Biochemist: A lone tryptophan borders the site on our target, an acylphosphatase from Pontibacter.

The target sequence is: MENKDKKRVAMRIHGRVQGVFFRASTQGKALELGLYGFVQNEPDGTVYLEAEGKPEALKELEKWAHQGPDRARVEKVEVEEKEGLAGFERFEQRR

The starting nanobody is: QVQLVESGGGLVQTGGSLRLSCAASGRTSSIFVMGWFRQAPGKEREFVSSIFRRYGGTFYANSVKGRFTISRDNAKNTVYLQMNSLKAEDTAVYYCAANVEGEGNYDSPEDYDYWGQGTQVTVSS

Modelled complex:
Amino acid sequence: MENKDKKRVAMRIHGRVQGVFFRASTQGKALELGLYGFVQNEPDGTVYLEAEGKPEALKELEKWAHQGPDRARVEKVEVEEKEGLAGFERFEQRR
Amino acid sequence: QVQLVESGGGLVQTGGSLRLSCAASGRTSSIFVMGWFRQAPGKEREFVSSIFRRYGGTFYANSVKGRFTISRDNAKNTVYLQMNSLKAEDTAVYYCAANVEGEGNYDSPEDYDYWGQGTQVTVSS
Repeated sequence: MENKDKKRVAMRIHGRVQGVFFRASTQGKALELGLYGFVQNEPDGTVYLEAEGKPEALKELEKWAHQGPDRARVEKVEVEEKEGLAGFERFEQRR
Repeated sequence: QVQLVESGGGLVQTGGSLRLSCAASGRTSSIFVMGWFRQAPGKEREFVSSIFRRYGGTFYANSVKGRFTISRDNAKNTVYLQMNSLKAEDTAVYYCAANVEGEGNYDSPEDYDYWGQGTQVTVSS
């Protein structure tokens, strides 16, 4: 395997997911799992993130994203594995 | 409104250890992140570490990675900073801070809404 055991994934999260502290909660959860990347609100009402790290941790982040923070109502999580690593050194809240 | 009180500072020799505590009171359920900063004489307040109250994520300044560990006890509304392998460069007043707005990246003083009074850490040869 090319990069030992690290992968990078993108997720787009649909539903009632903006204005409910989704970005801040994602930061906390991702860092708990040892993942780096970023999360942002999109103009179309979705939340978009990229996360990089061990496949097991990425699966746990995906599982969490289907539920989100208490005030969120997640309807769909689209997941895409990205080619290559970006080399993120933190987990940022963008926008 | 949140109040923060640090404790645990003191004088220690190079290579030694200290554990700082920061007890939060007031509207502690509104806290998203607690952090530690430090300020040496004549320098700007600099980021040391942060921890999310929920979910438990942590982040560290490069200068302290591997030597310092932040942790929390949510039942006591307290965060701790375990400082090992202390160096003279770690001498500073250490401040606890809290973010309640859920905005930012929590590695700048501007990201924090409430501050403690500070506790002095002095590392001598």

Structural biologist: Numbering runs sequentially along each chain, without an antibody scheme. All structures and binding effects here are computed, and only experiments could confirm them. Each candidate is compared with the template, the best design so far.

Biochemist: The binder's F59, in CDR2, rests against the target's R90. Is F59->I predicted to bind more tightly or more loosely?

Structural biologist: Tighter, so it becomes the template. I59 meets the target's L31 instead, plausibly a good aliphatic match, and the binder's Y106 gains a hydrogen bond to the target's Q27.

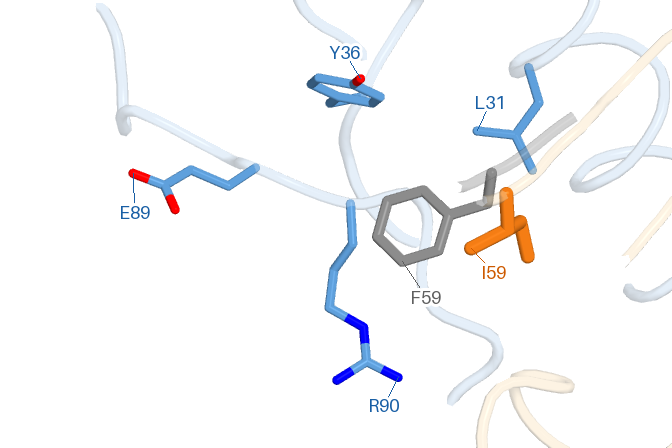
F59->I near the target's L31 and R90, with the old side chain gray, the new one orange and target residues blue. Throughout, dashed lines are the polar contacts of just the one model drawn; the text follows the consensus of the predictions, so the two can differ.

Biochemist: CDR2's Y55 lies across the target's S25, G28, K29 and W64, hydrogen-bonding to that tryptophan. Is Y55->N likely to reinforce the interaction?

Structural biologist: No, likely badly undermined. Asparagine reaches only G28, and the binder's G104 and Y106 lose their bonds to the target's Q27. It seems too small to replace the ring.

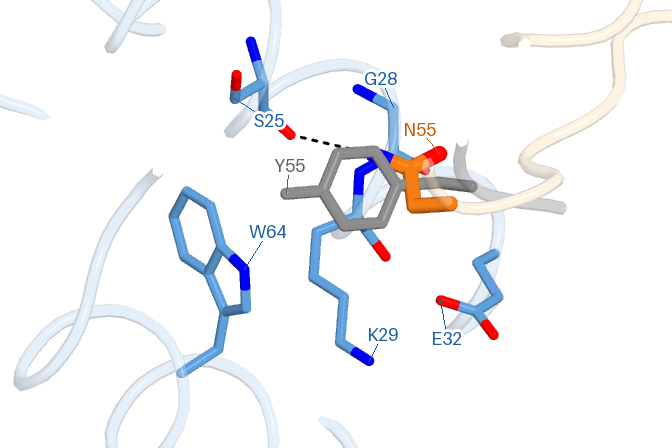
Y55->N beside the target's S25, G28, K29 and W64.

Biochemist: CDR3's N105 hydrogen-bonds to the target's Q27 and Q93 backbone, and touches R90 and E92. What's N105->L likely to do to binding?

Structural biologist: Likely diminish it sharply. Leucine still touches R90 and E92, but its side chain cannot hydrogen-bond, which probably explains the loss.

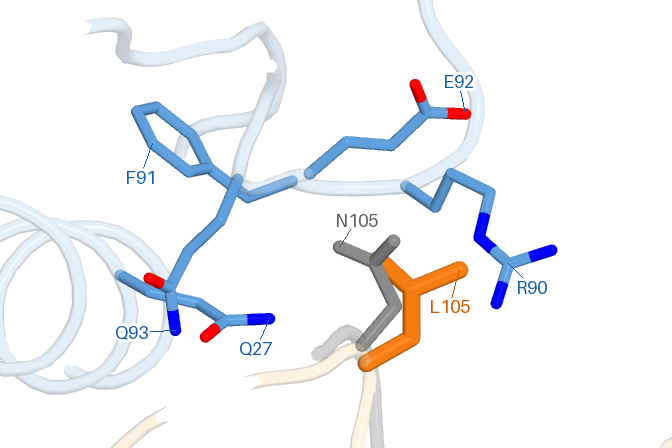
N105->L among the target's Q27, R90, E92 and Q93.

Biochemist: CDR2's F52 covers the target's helix at Q27, G28 and L31. Is F52->L expected to enhance or reduce affinity?

Structural biologist: Expected to reduce it greatly, with no reliable placement of the binder. Glycine leaves the helix surface open, which may suit a flat ring better than a branched chain.

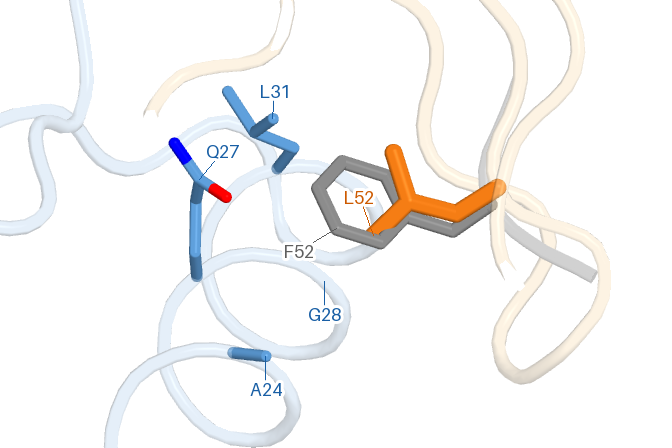
F52->L by the target's Q27, G28 and L31.

Biochemist: CDR2's G56 just grazes the target's E32. Could G56->I weaken the interaction?

Structural biologist: Yes, it likely weakens it severely. I56 contacts E32 and forms a backbone hydrogen bond to it, but the binder's Y55 loses the target's W64. Branched bulk may disturb the loop.

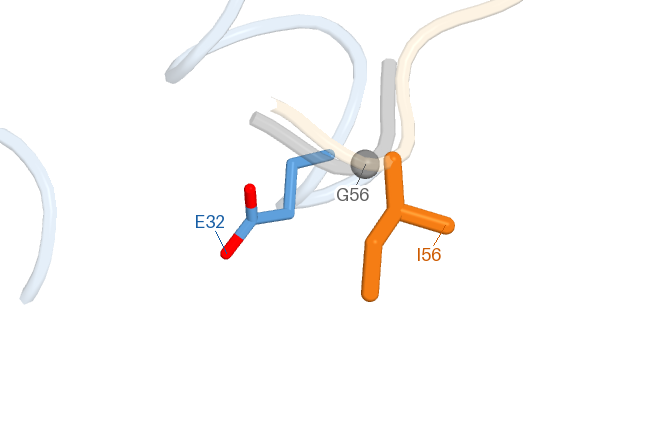
G56->I next to the target's E32.

Biochemist: Take F52->S + G104->K. The binder's F52 covers that helix, while CDR3's G104 bonds through its backbone to the target's Q27. Tighter or looser?

Structural biologist: Predicted to be far looser, and the complex is too uncertain to read. Losing the ring or crowding CDR3 could be responsible; this candidate cannot separate them.

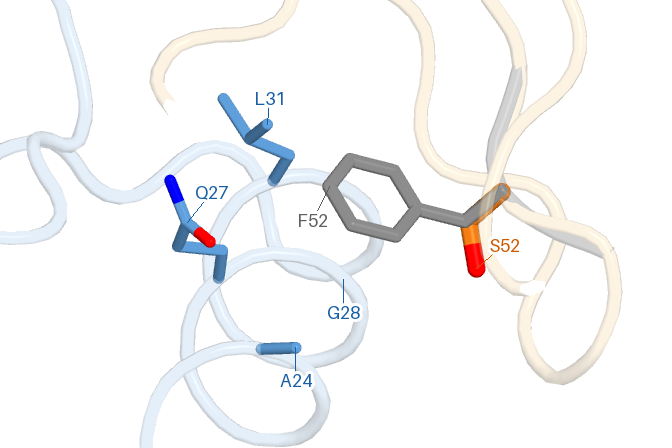
F52->S near the target's Q27, G28 and L31, with the variant laid onto the earlier design's pose.

Biochemist: CDR3's G102 makes a backbone hydrogen bond to the target's Q93. Is G102->I likely to reinforce binding?

Structural biologist: No, likely undermined. That bond goes, and isoleucine only brushes the target's F21. The binder's F32 and Y106 pick up contacts, but its F52 loses the target's L31, and its G104 and Y106 lose their bonds to Q27. The loop apparently shifts.

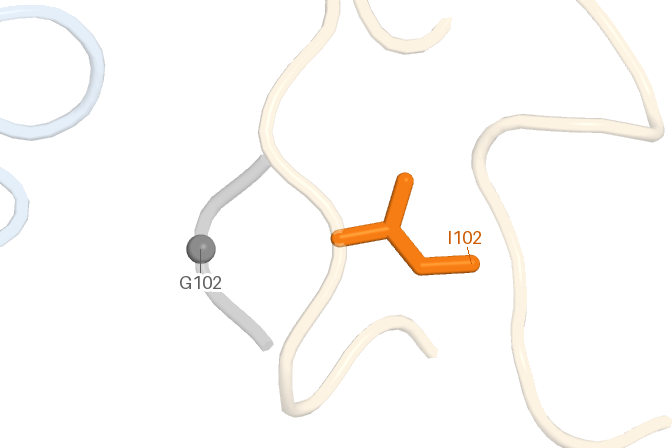
G102->I, with the old binder laid onto the new pose and no target residue close enough to draw.

Biochemist: CDR3's Y106 leans on the target's Q27 and hydrogen-bonds to both Q27 and Q93. What's Y106->H likely to do?

Structural biologist: Likely next to nothing, so the template stays. Histidine keeps the Q27 bond, suggesting that tyrosine's other contacts add little.

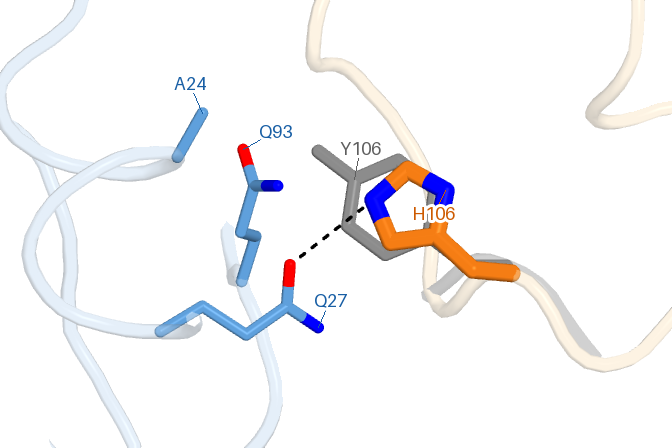
Y106->H near the target's Q27 and Q93.

Biochemist: Back to the binder's N105, which links the target's Q27 and Q93. Is N105->G expected to enhance or reduce affinity?

Structural biologist: Expected to reduce it greatly. Glycine merely skims Q27 and R90, the binder's G104 and Y106 lose their Q27 bonds, and its F32 leaves the target's A24. Together with leucine, this points to a need for the amide.

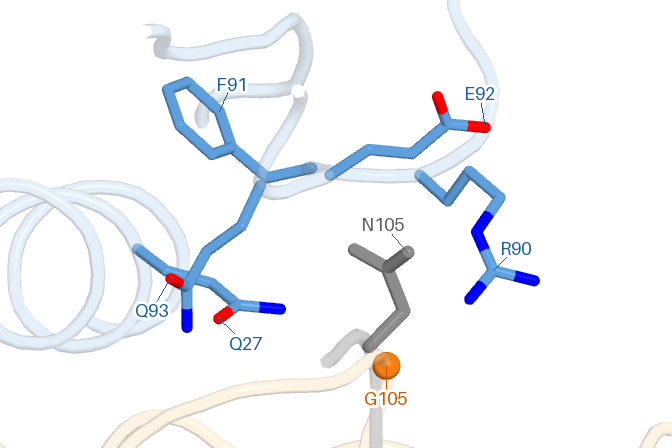
N105->G among the target's Q27, R90, E92 and Q93.

Biochemist: Could G102->F, replacing the binder glycine bonded to the target's Q93, weaken the interaction?

Structural biologist: Yes, it likely does. The ring reaches the target's F21 and A24, but the binder's F32 loses F21. The Q93 bond disappears, as do the Q27 bonds from the binder's G104 and Y106. The new packing seems a poor trade.

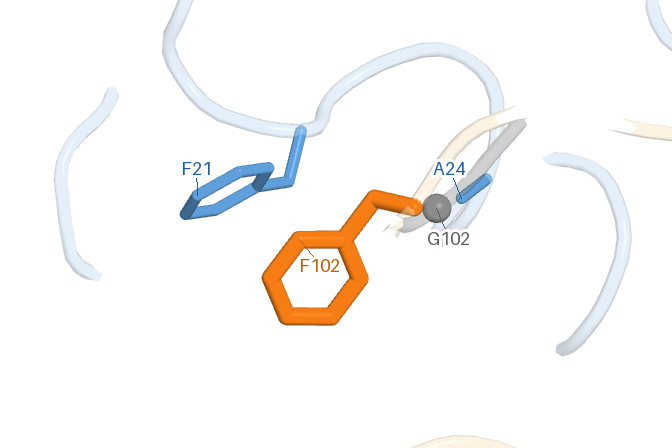
G102->F against the target's F21 and A24.

Biochemist: With F52->E, the binder's ring over the target's Q27, G28 and L31 becomes an acid. Tighter or looser?

Structural biologist: Much looser by prediction, with no dependable binding geometry. Burying a charge there would be costly, though leucine's result suggests that losing the ring is enough.

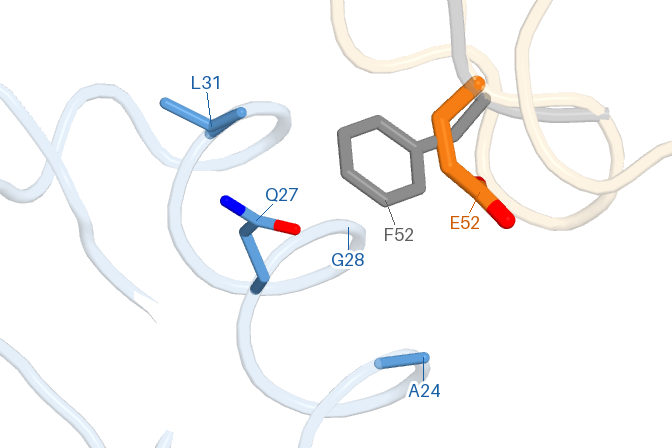
F52->E by the target's Q27, G28 and L31.

Biochemist: The binder's G56 still hardly reaches the target's E32. Is G56->N likely to reinforce the interaction?

Structural biologist: Yes, likely reinforced, and this is the new template. N56 rests against E32 with a backbone hydrogen bond. Isoleucine did that too, so the difference may be that asparagine tolerates glycine-like backbone angles and leaves the binder's Y55 on the target's W64.

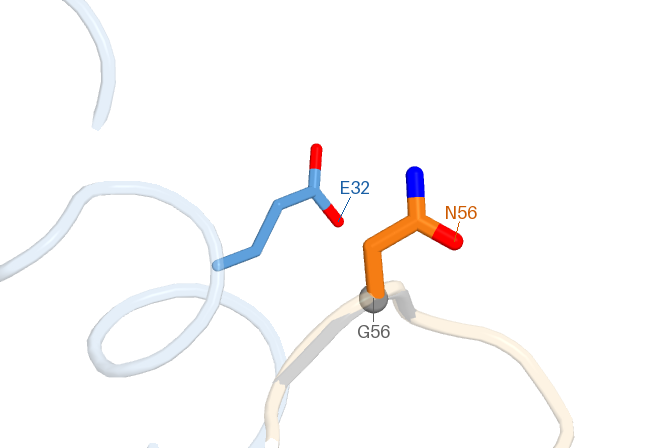
G56->N next to the target's E32.

Biochemist: CDR2's R54 starts out salt-bridged to the target's D70 but now only brushes it. What's R54->P likely to do?

Structural biologist: Likely diminish binding sharply. Proline makes no lasting target contact, and the binder's Y106 loses its bond to the target's Q27. With so little direct contact at stake, I suspect that proline distorts CDR2.

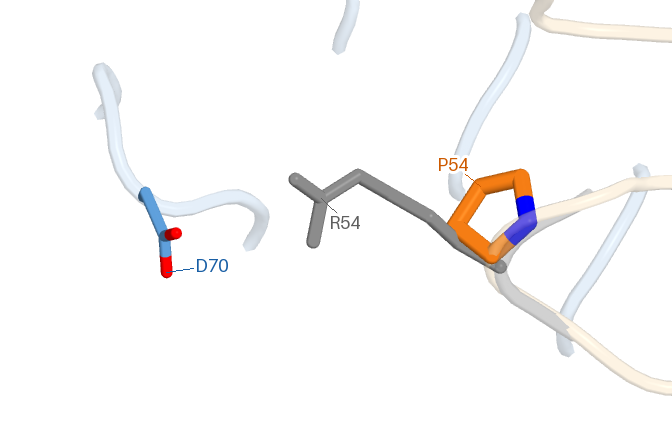
R54->P near the target's D70.

Biochemist: CDR1's F32 touches the target's F21, while CDR2's R53 has no stable target contact. Is F32->L + R53->I expected to enhance or reduce affinity?

Structural biologist: Expected to enhance it, and both swaps enter the template. L32 still meets F21, and I53 remains uninvolved. The contacts don't explain the gain, and neither swap can be credited alone.

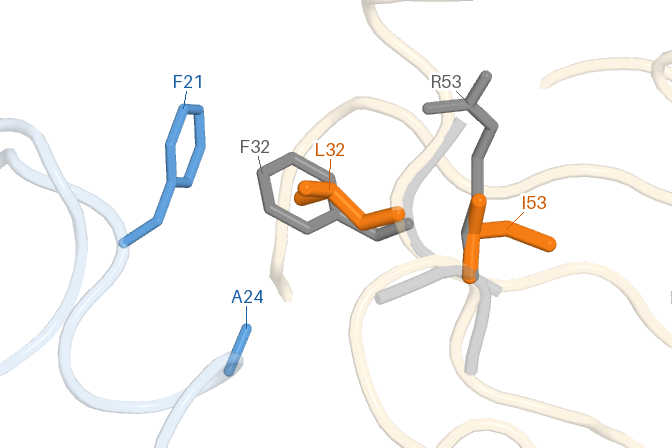
F32->L + R53->I, with the target's F21 and A24.

Biochemist: CDR3's E103 forms a salt bridge with the target's R23. Could E103->S weaken the interaction?

Structural biologist: Yes, it likely weakens it. Serine only grazes the target's Q93, and the missing charge pair is the probable cause.

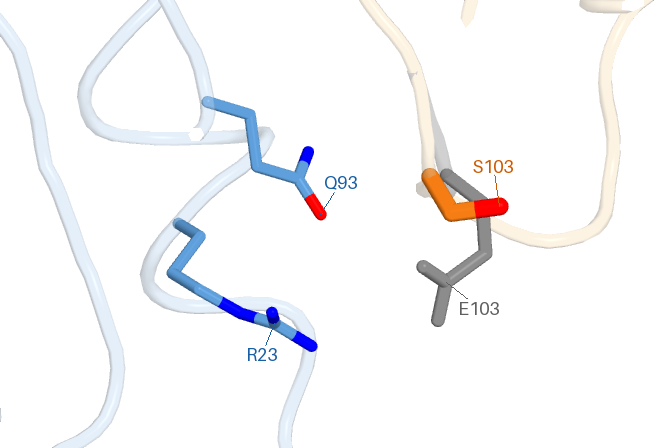
E103->S near the target's R23 and Q93.

Biochemist: And G102->D, where the binder's backbone bonds to the target's Q93? Tighter or looser?

Structural biologist: Modelled as far looser. Aspartate finds no steady partner. The binder's G104 switches its backbone bond from the target's Q27 to Q93, and its F52 loses the target's L31. Aliphatic, aromatic and acidic replacements all disturb this loop, so it probably needs glycine's small size or flexibility.

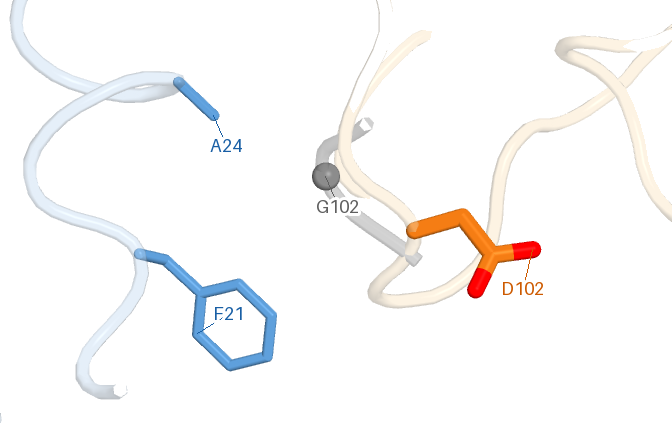
G102->D near the target's F21 and A24.

Biochemist: The binder's Y55 spans the target's S25, G28, K29 and W64. Is Y55->R likely to reinforce the interaction?

Structural biologist: No, likely severely undermined, and the binder finds no convincing orientation. Arginine might be repelled by K29, but neutral asparagine also fares badly, so the missing ring is the simpler explanation.

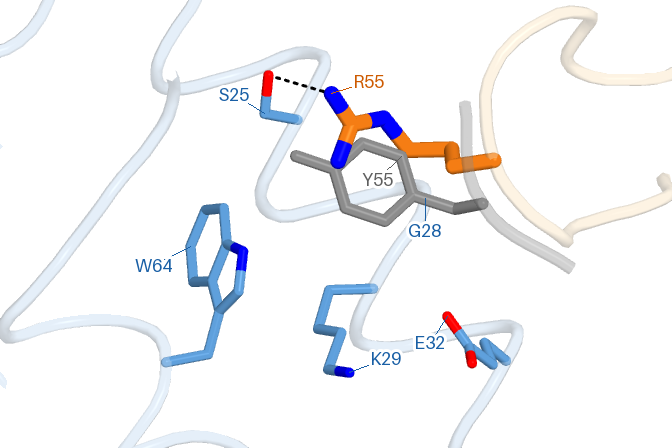
Y55->R beside the target's S25, G28, K29 and W64.

Biochemist: The binder's I59 sits against the target's L31. What's I59->P likely to do to binding?

Structural biologist: Likely diminish it. Proline still touches L31, and the binder's G104 gains a backbone bond to the target's Q93, so the contacts offer no explanation. Proline may strain the binder's backbone.

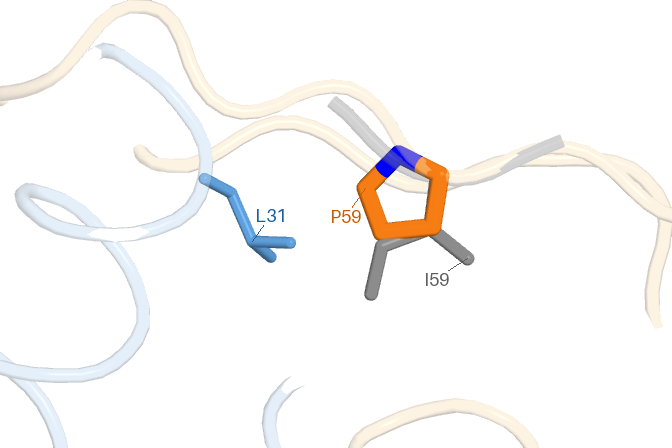
I59->P against the target's L31.

Biochemist: The binder's N56 contacts the target's E32, with a backbone hydrogen bond. Is N56->G expected to enhance or reduce affinity?

Structural biologist: Expected to do neither, so N56 stays. Glycine skims the target's G28 and E32. The binder's G57 gains a backbone bond to G28, perhaps compensating, while its N105 loses the target's E92. Asparagine's earlier advantage may therefore be modest or depend on the surrounding sequence.

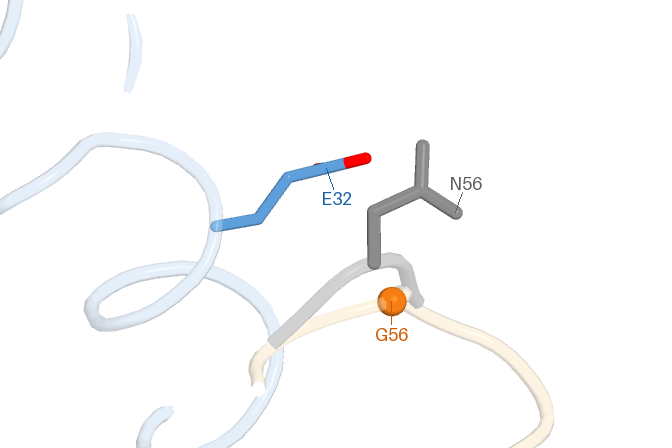
N56->G next to the target's E32.

Biochemist: Which design comes out best overall?

Structural biologist: The one carrying F32->L + R53->I + G56->N + F59->I. It is predicted to bind far better than the start, with a confidently modelled interface.

Its sequence is: QVQLVESGGGLVQTGGSLRLSCAASGRTSSILVMGWFRQAPGKEREFVSSIFIRYNGTIYANSVKGRFTISRDNAKNTVYLQMNSLKAEDTAVYYCAANVEGEGNYDSPEDYDYWGQGTQVTVSS

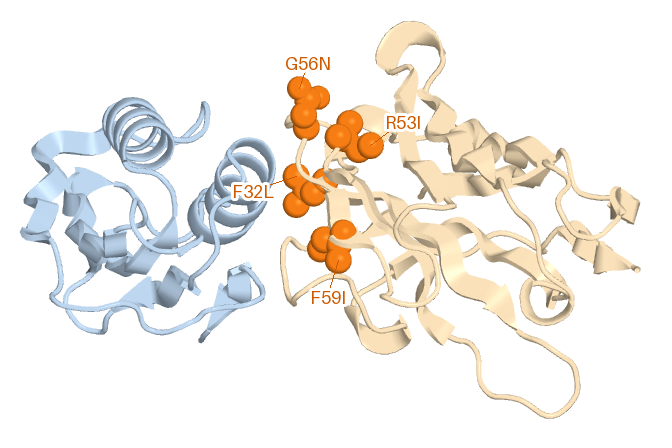
The final complex, with the target pale blue, the binder pale orange and side chains that differ from the start as orange spheres.

Biochemist: So what does this target want from a binder?

Structural biologist: The predictions favor aromatic rings on its helix: the binder's F52 over Q27, G28 and L31, and Y55 over S25, G28, K29 and W64. Alongside them, the binder's I59 suits the target's L31, and asparagine or glycine at binder position 56 suits E32. The binder's L32 meets the target's F21, though its benefit is seen only together with I53.

From CDR3 they favor polar contacts: the backbones of G102 and G104 to the target's Q93 and Q27 respectively, N105 linking those same glutamines, and acidic E103 against R23. The binder's D107 also pairs with the target's R90, but is never varied. Binder position 106 accepts tyrosine or histidine.

They disfavor giving up the binder's rings at 52 and 55, its amide at 105 or its acid at 103. They also argue against a side chain at 102, isoleucine at 56 and proline at 54 or 59, even where the swap adds a contact.